# Substitutions in an antibody Fv directed at a phage head-tail adaptor

The target is a putative SPP1-family phage head-tail adaptor from Paenibacillus. Its site combines strand residues with a short helix and the acidic loop that follows it. All structures and outcomes here are computed predictions, with no experimental check.

Target sequence: MNAGKFKPIELWGNVETTNELLETDISANKIRTVWAELIPRTGAMLRGEADTIISKCTHKFKMRYGSGKDIEEDMWFVYRGQRFDIKFILNPRFKDESLEIFVEEVVR

Starting Fv: VH: EVQLVESGGGLVKPGGSLKLSCTASGFTFSKYPMSWVRQTPEKRLEWVAFITKSGTRQYYPDTVKGRFTISRDNAENTLYLQMSSLKSEDTAIYYCAREDPNTPAYWGLGTTLTVSS VL: DIQMTQSPSSLSASLGGRVTITCKASQDVYKHVAWYQHKPGKGPRLLIHYTSTLQPGIPSRFSGSGSGRDYSFSISNLEPEDVATYYCLQTFGLDSFGAGTKLELK

Structure prediction before any mutation:
């Protein structure tokens, strides 16, 4: 993987916290920064994928699997102020070296 | 206090099988990914397996893929490592670790596996 | 796979002194480096994650720095309890550890 393609992407999720009254809260929080390549899906790819969850995805994040191994579908990414909801996680067959995370950009 | 206690190690012949267990306490087990890491007799640390908090995805290095299976029972706060087709190279101290968030942050004391004819 | 080349393999230093241990990654790991202390009969202890962030309860005489492929870990004001083996870890790719550095006091 080319190191220069990776950008700092925020990983977010619902995190359990303790308030001043020692009560448990669940709220949206930044979990960490991950380094990933953000790839918009091409028109040719979109045309070939009818009626699947992947066909509704607008972008793909590609990262080393060690960076993203704990990521789950109830999390989301934020990059340059734009939110991307995780829809599907694909671990390419070959050697588990990377993760491809298919997302839908949340627009207005 | 986070506590992780490994068990199930022992002496096994090459080609044999063994299942390790790790009991967790002092934290909400189901909220954290978990891993197994081993220390070889040469004192090298080697990652062995990783499992997501929900247990839906597992990852392994090529050295153990197909022979080792990580699993978890979130209702029993227990992590497992099923090992088969054991080799002399698998001789090590095996540690259970809590990932926090993607770094092994809390480790047990380990359980020793010896694979010898 | 990403290799971590840790140096030195061993070192000896005086009480109150300062030591520095380095790890060089085979490729950029984007600061995903952690440092561990390991003593016989115990599990490894996480000291530092994400290059320079101290774990809760770890004294500030432990420090880390680096970027790209090059990372350093330092202990200042050495104490007798610092006798241990130290390991770096990268978590950007498949987790891989450095070979370790055994620290002894003179």
């Amino acid at each position: 993987m080319n190191a220069g393609k990776f950008k700092p992407i925020e990983l977010w999720g619902n995190v359990e916290t303790t308030n001043e009254l020692l009560e448990t809260d669940i709220s949206a929080n930044k979990i960490r920064t991950v380094w990933a390549e953000l790839i918009p899906r091409t028109g040719a790819m979109l045309r070939g994928e009818a009626d699947t969850i992947i066909s509704k995805c607008t972008h793909k994040f590609k990262m080393r699997y060690g960076s993203g191994k704990d990521i789950e579908e109830d999390m989301w990414f934020v990059y340059r102020g734009q939110r991307f909801d995780i829809k599907f996680i694909l671990n390419p067959r070959f050697k588990d070296e990377s993760l491809e995370i298919f997302v839908e950009e949340v627009v207005r | 206090e986070v506590q992780l206690v490994e068990s199930g190690g022992g002496l096994v012949k090459p080609g044999g099988s063994l299942k390790l267990s790790c009991t967790a306490s002092g934290f909400t087990f189901s909220k954290y990914p978990m891993s197994w890491v081993r220390q070889t007799p040469e004192k090298r640390l080697e990652w062995v397996a990783f499992i997501t908090k929900s247990g839906t995805r597992q990852y392994y290095p090529d050295t153990v893929k197909g022979r080792f299976t990580i699993s978890r029972d979130n209702a029993e706060n227990t992590l497992y490592l099923q090992m088969s087709s054991l080799k002399s190279e698998d001789t090590a101290i095996y540690y259970c670790a809590r990932e926090d968030p993607n770094t092994p942050a809390y480790w047990g004391l380990g359980t020793t596996l010896t694979v010898s004819s | 796979d990403i290799q971590m080349t840790q140096s030195p393999s061993s070192l000896s230093a005086s009480l109150g002194g300062r030591v520095t241990i380095t790890c060089k990654a085979s490729q950029d790991v984007y600061k995903h480096v952690a440092w561990y202390q390991h003593k016989p009969g115990k599990g490894p202890r996480l000291l530092i994650h994400y290059t320079s962030t101290l774990q809760p309860g770890i004294p500030s005489r432990f420090s880390g720095s680096g970027s790209g492929r090059d990372y350093s870990f330092s202990i200042s004001n050495l104490e007798p309890e610092d006798v241990a083996t130290y390991y770096c870890l990268q978590t950007f790719g498949l987790d891989s550890f450095g070979a370790g550095t055994k620290l002894e006091l003179k």

Numbering runs sequentially along each chain. Binder residues are labelled heavy-chain or light-chain. Initially, CDR-H2 lies against target K69 to E73, while CDR-L1 and CDR-L3 meet target F6, W35 and R64.

## 1. Heavy-chain E99->P

Binding of the heavy-chain E99->P variant is predicted to be weaker than that of the starting design, which remains the running best. This CDR-H3 glutamate only grazes target K69, yet the proline variant has no reliable pose. Proline may distort the base of the loop, and it removes a charge complementary to the lysine.

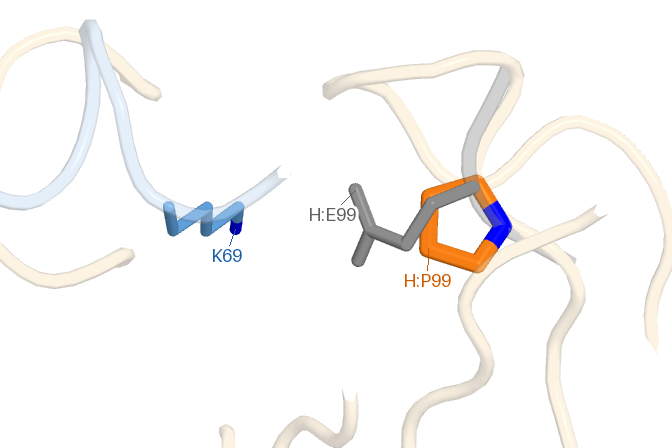
Heavy-chain E99->P near target K69, with the old side chain gray, the new one orange and target residues blue. Here and below, any dashes link polar atoms that lie close in one sampled model; the text counts only contacts that most of the models share.

## 2. Light-chain D28->T + H32->Q

If light-chain D28->T + H32->Q is tested, it should come out ahead of the starting design. Both substitutions lie in CDR-L1. Position 28 makes no stable contact before or after, whereas position 32 exchanges marginal contact with target T33 and W35 for a hydrogen bond to target S67. Heavy-chain N102 also gains a backbone hydrogen bond to target K69. The flexible glutamine amide plausibly helps, but its effect is not isolated. Both substitutions are carried forward.

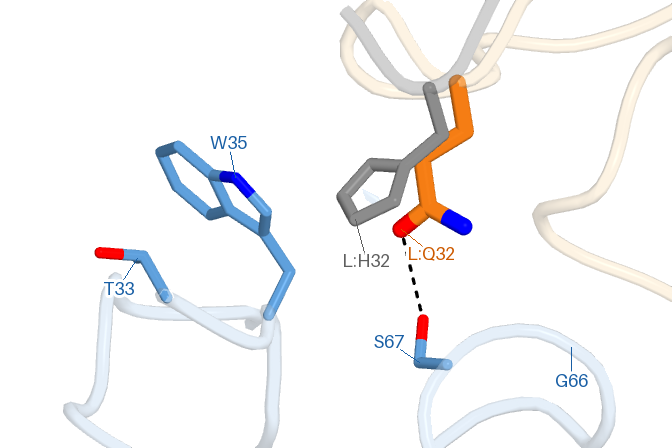
Light-chain H32->Q with target T33, W35, G66 and S67.

## 3. Heavy-chain F50->W + light-chain Y30->L

Introduced into the running best, heavy-chain F50->W + light-chain Y30->L produces a large loss in predicted binding. The CDR-H2 phenylalanine rests against target K69 and D70, and the CDR-L1 tyrosine against target F6 and W35. The variant cannot be placed with confidence. Added bulk at one position or lost aromatic packing at the other could be responsible.

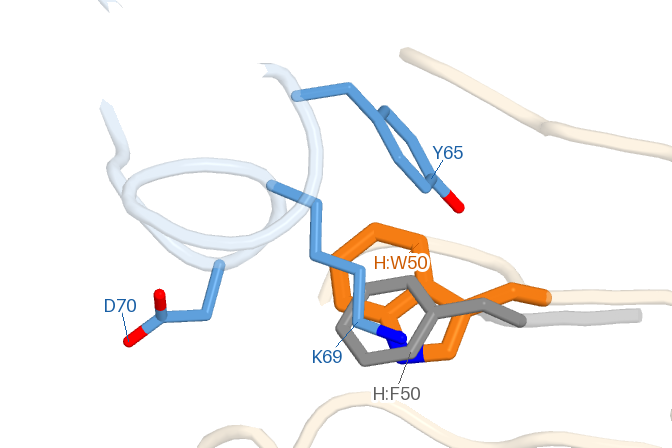
Heavy-chain F50->W with target Y65, K69 and D70.

## 4. Heavy-chain K31->N + P101->Q

Under heavy-chain K31->N + P101->Q, predicted affinity hardly moves. In CDR-H1, a salt bridge to target E16 becomes a hydrogen bond to its backbone. In CDR-H3, glutamine packs against target R32, which proline only brushes. Heavy-chain N102 loses its bond to target K69 and gains one to the backbone of target S67. These exchanges may cancel, and neither substitution is kept.

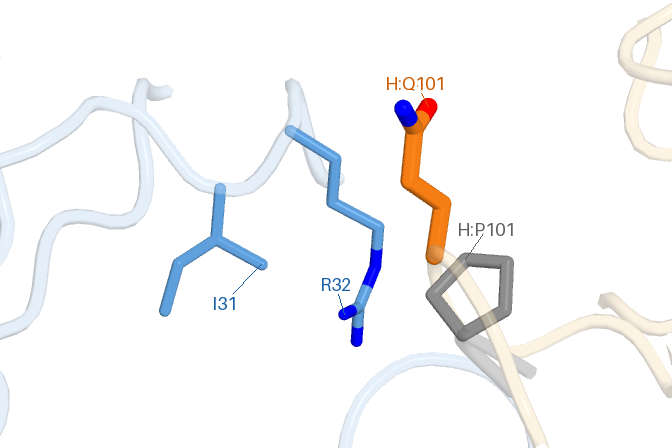
Heavy-chain P101->Q with target I31 and R32.

## 5. Heavy-chain K31->S

One would expect the heavy-chain K31->S variant to bind about as tightly as the running best. The short serine gives up the salt bridge to target E16 and finds no lasting replacement, which suggests that this ion pair contributes little. Lysine stays.

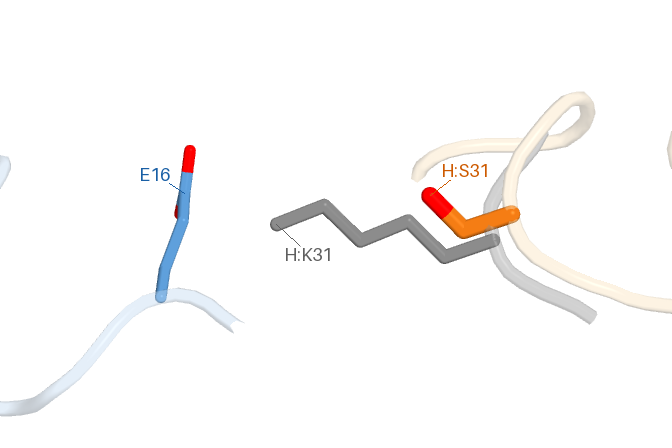
Heavy-chain K31->S near target E16.

## 6. Heavy-chain T52->D + light-chain Y30->F

The heavy-chain T52->D + light-chain Y30->F variant is predicted to bind far less strongly than the running best. No dependable pose emerges. The CDR-H2 threonine lies close to target K69 and E72, so aspartate may be repelled by the acidic loop. Phenylalanine keeps the ring that meets target F6 and W35 but lacks the hydroxyl. The two effects cannot be separated.

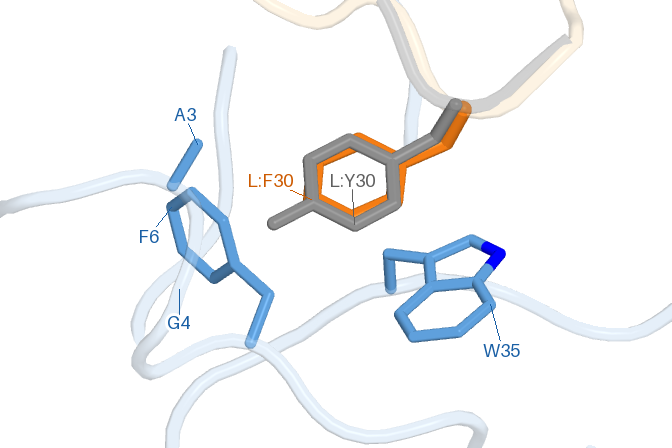
Light-chain Y30->F with target A3, G4, F6 and W35, the variant laid onto the earlier pose.

## 7. Light-chain F92->S

If light-chain F92->S is tested, it should outperform the running best. This CDR-L3 position loses its packing against target F6 and R64 but keeps a backbone-to-backbone hydrogen bond with target G66. Across the interface, heavy-chain T52 gains contact with target D70 and heavy-chain T56 bonds to target E72, while the salt bridge from heavy-chain K31 to target E16 disappears. A smaller side chain may let the Fv settle more favorably. Serine is carried forward.

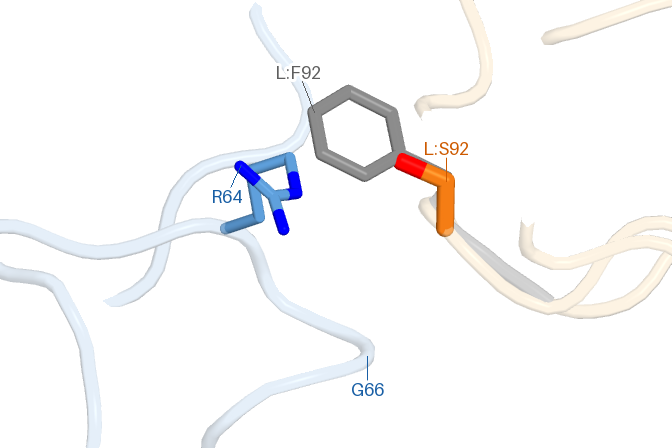
Light-chain F92->S with target R64 and G66, the old binder laid onto the new pose.

## 8. Heavy-chain K31->S

Introduced into the new running best, heavy-chain K31->S produces essentially no net change in predicted binding. The lysine now scarcely reaches target E16, so there is little for serine to lose. Heavy-chain N102 gains packing against target D70 without evident benefit, and the substitution is not kept.

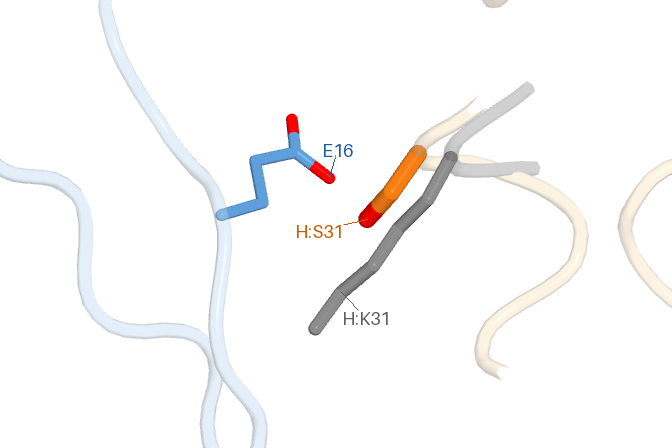
Heavy-chain K31->S beside target E16.

## 9. Heavy-chain P33->I + light-chain Y30->R

Under heavy-chain P33->I + light-chain Y30->R, predicted affinity falls sharply. The variant lacks a trustworthy pose. The tyrosine now packs against target R64, where arginine would bring like charges together. Isoleucine adds bulk at a CDR-H1 position that just touches target D70. Either could be at fault.

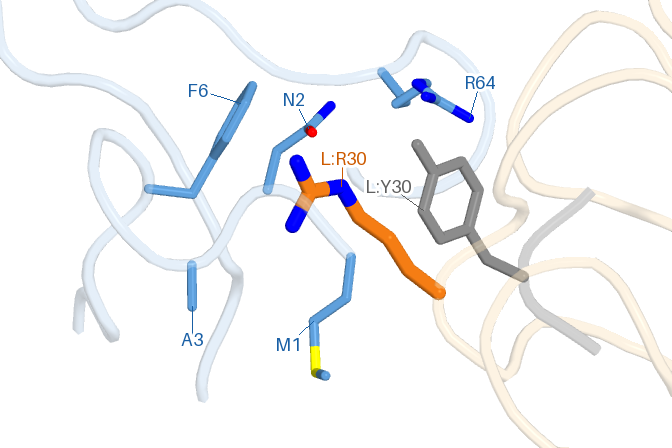
Light-chain Y30->R with target M1, N2, A3, F6 and R64.

## 10. Heavy-chain Q58->T

One would expect the heavy-chain Q58->T variant to bind roughly as well as the running best. Neither side chain at this CDR-H2 position makes persistent contact with the target, consistent with the neutral result. Glutamine stays.

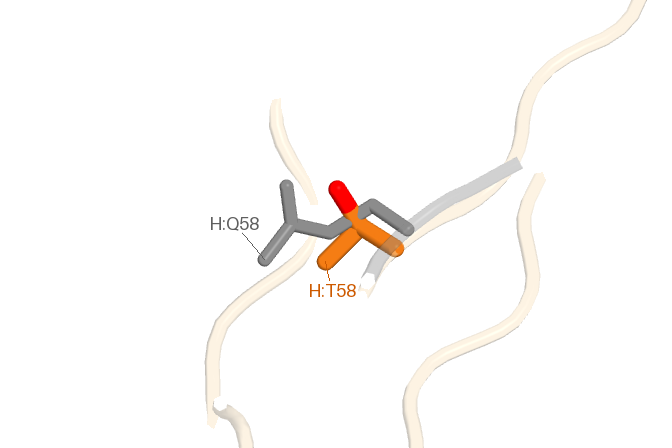
Heavy-chain Q58->T, with no target residue close enough to be drawn.

## 11. Heavy-chain S54->N

The heavy-chain S54->N variant is predicted to bind less strongly than the running best. This CDR-H2 serine hydrogen-bonds to target E72 through both backbone and side chain, whereas asparagine merely packs against it. Heavy-chain R57 also loses its salt bridge to target E73, and new contacts elsewhere do not appear to compensate. The short hydroxyl probably fits the carboxylate better than the longer amide. Serine stays.

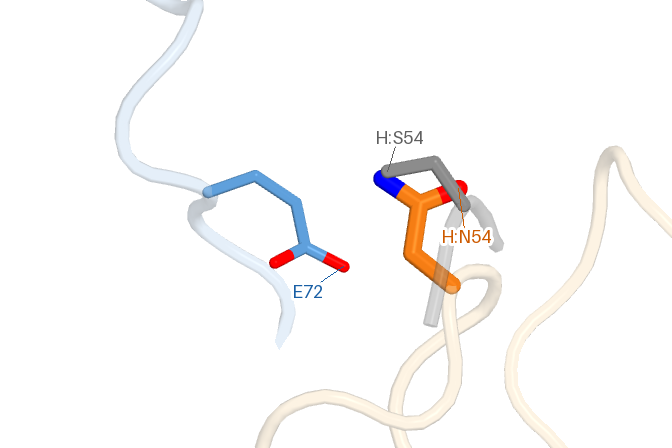
Heavy-chain S54->N with target E72.

## 12. Heavy-chain T56->E

If heavy-chain T56->E is tested, it should come out far behind the running best. The CDR-H2 threonine hydrogen-bonds to target E72, and with glutamate the pose becomes uncertain. Repulsion is the likely cause, since a hydrogen-bond donor gives way to a carboxylate beside target E72, E73 and D74.

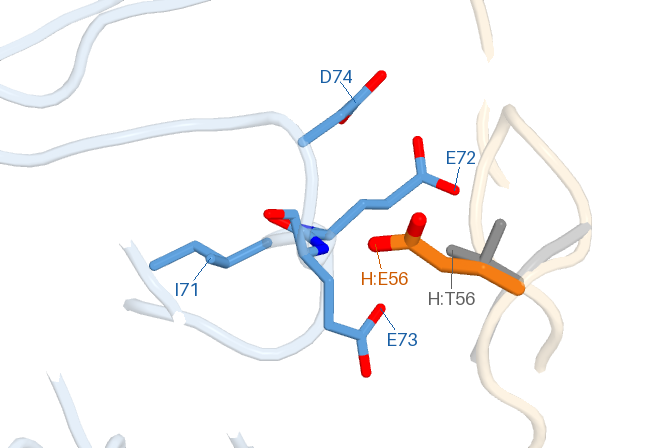
Heavy-chain T56->E with target I71, E72, E73 and D74, the variant laid onto the earlier pose.

## 13. Heavy-chain F50->W

Introduced alone into the running best, heavy-chain F50->W produces a loss in predicted binding. Tryptophan still packs against target K69 and D70, but heavy-chain T52 loses contact with target D70 and heavy-chain Y59 with target K69. Although heavy-chain K53 and R57 form new hydrogen bonds, the larger ring seems to disturb its neighbors. It may therefore account for part of the loss in variant 3. Phenylalanine stays.

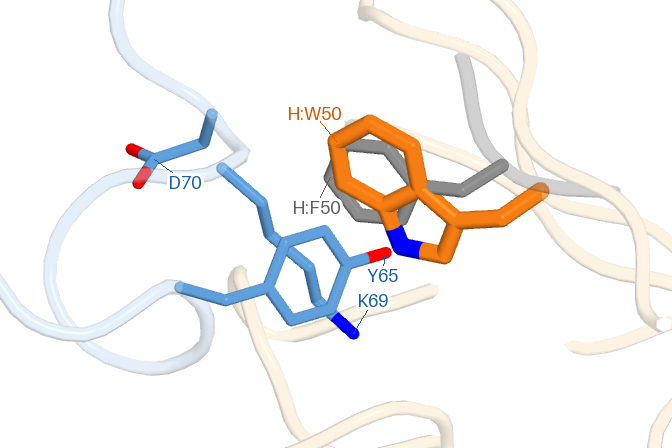
Heavy-chain F50->W beside target Y65, K69 and D70.

## 14. Heavy-chain P101->A

Under heavy-chain P101->A, predicted affinity rises greatly. Proline makes only glancing contact with target D70, while alanine packs against target R32 and the pose shifts. CDR-H1 engages the target, with heavy-chain T28 bonding to E16 through backbone and side chain and heavy-chain K31 packing against I26. Some CDR-H2 contacts are lost.

Removing the proline ring may let CDR-H3 fit more closely. Glutamine also reaches target R32 in variant 4 without a gain, so small size may matter, although that variant differs at other positions too. Alanine is carried forward.

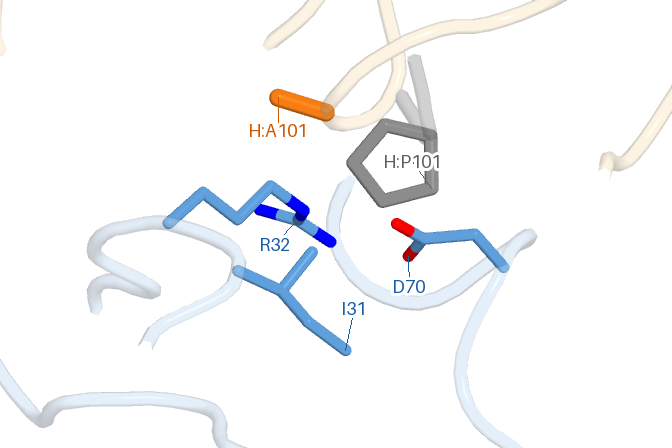
Heavy-chain P101->A with target I31, R32 and D70, the old binder laid onto the new pose.

## 15. Light-chain T28->I + Y50->F

One would expect the light-chain T28->I + Y50->F variant to bind about as tightly as the running best. Position 28 now bonds to target R64 through its backbone, which isoleucine preserves. In CDR-L2, phenylalanine loses the tyrosine's packing against target T33 and hydrogen bond to target W35, and light-chain Y30 also loses a backbone bond to target W35. The contacts do not explain why these losses are tolerated. Neither substitution is kept.

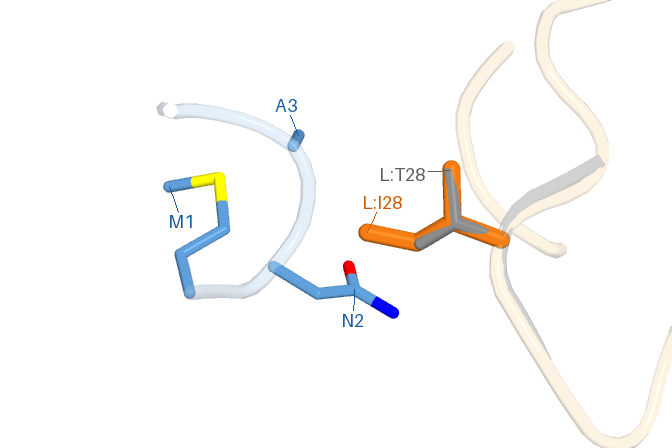
Light-chain T28->I with target M1, N2 and A3.

## 16. Heavy-chain K31->S + light-chain T28->D

The heavy-chain K31->S + light-chain T28->D variant is predicted to bind about as strongly as the running best, and is not adopted. Serine gives up packing against target I26, while the restored aspartate keeps the backbone bond to target R64. This tolerance suggests that light-chain H32->Q is the more useful half of variant 2.

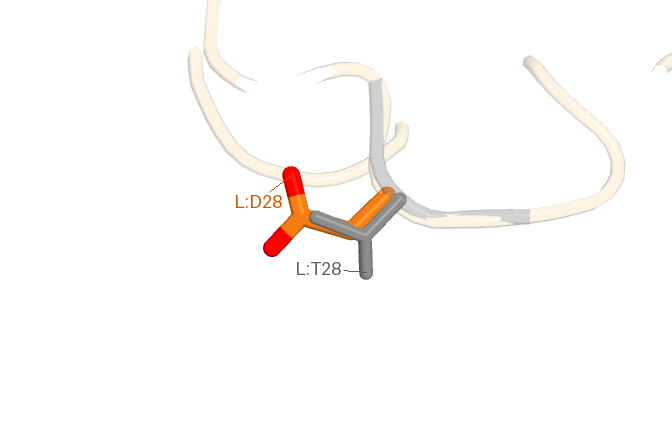
Light-chain T28->D, with no target residue near enough to be shown.

## 17. Heavy-chain S54->N + light-chain Q27->Y

If heavy-chain S54->N + light-chain Q27->Y is tested, it should trail the running best by a wide margin. Asparagine keeps a hydrogen bond to target E72 but loses the backbone one. In CDR-L1, tyrosine forfeits the glutamine's bond to target R64 and only skims target N2 and R64. Heavy-chain T28 also loses its bonds to target E16. Asparagine is unfavorable alone in variant 11, so the tyrosine's share is uncertain.

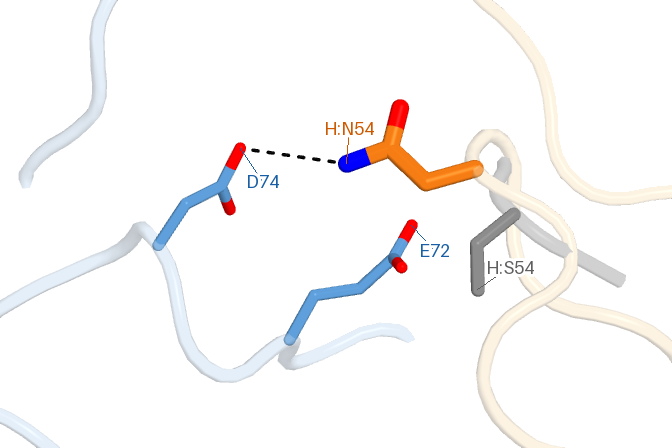
Heavy-chain S54->N with target E72 and D74.

## What the target asks of a binder

The best design overall is variant 14, which combines light-chain D28->T, H32->Q and F92->S with heavy-chain P101->A. It has a confidently modelled interface and is predicted to bind far better than the starting design.

Final Fv: VH: EVQLVESGGGLVKPGGSLKLSCTASGFTFSKYPMSWVRQTPEKRLEWVAFITKSGTRQYYPDTVKGRFTISRDNAENTLYLQMSSLKSEDTAIYYCAREDANTPAYWGLGTTLTVSS VL: DIQMTQSPSSLSASLGGRVTITCKASQTVYKQVAWYQHKPGKGPRLLIHYTSTLQPGIPSRFSGSGSGRDYSFSISNLEPEDVATYYCLQTSGLDSFGAGTKLELK

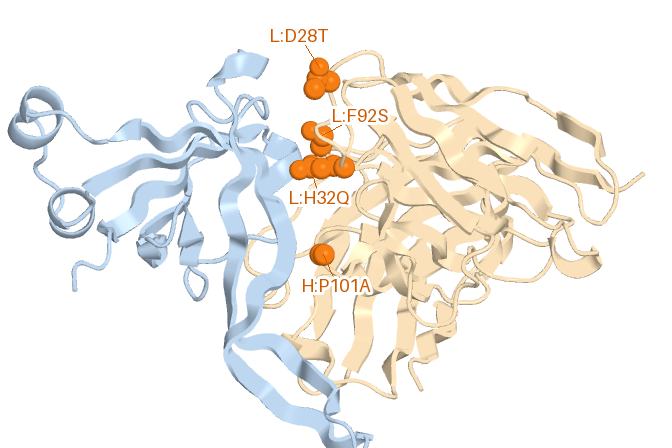
The final complex, with the target pale blue, the binder pale orange and side chains that differ from the start as orange spheres.

At the target's acidic loop, the predictions favor short hydroxyl side chains at heavy-chain 52, 54 and 56. Heavy-chain K53 and R57 form salt bridges with target E72 to D74, although neither is varied here. Against target K69 and D70, phenylalanine at heavy-chain 50 is preferred to tryptophan.

Small residues are favored at heavy-chain 101, beside target R32, and light-chain 92, beside target R64 and the short helix. Glutamine appears to suit light-chain 32 and 27, on evidence from paired substitutions. Light-chain Y30 packs against target A3, F6, W35 and R64, and every variant replacing it fares far worse, though always alongside a second substitution. Heavy-chain 31 and 58 and light-chain 28 tolerate the replacements tried.

The predictions argue against added negative charge near target E72, extra bulk at heavy-chain 50 or 54, and proline at heavy-chain 99 or 101.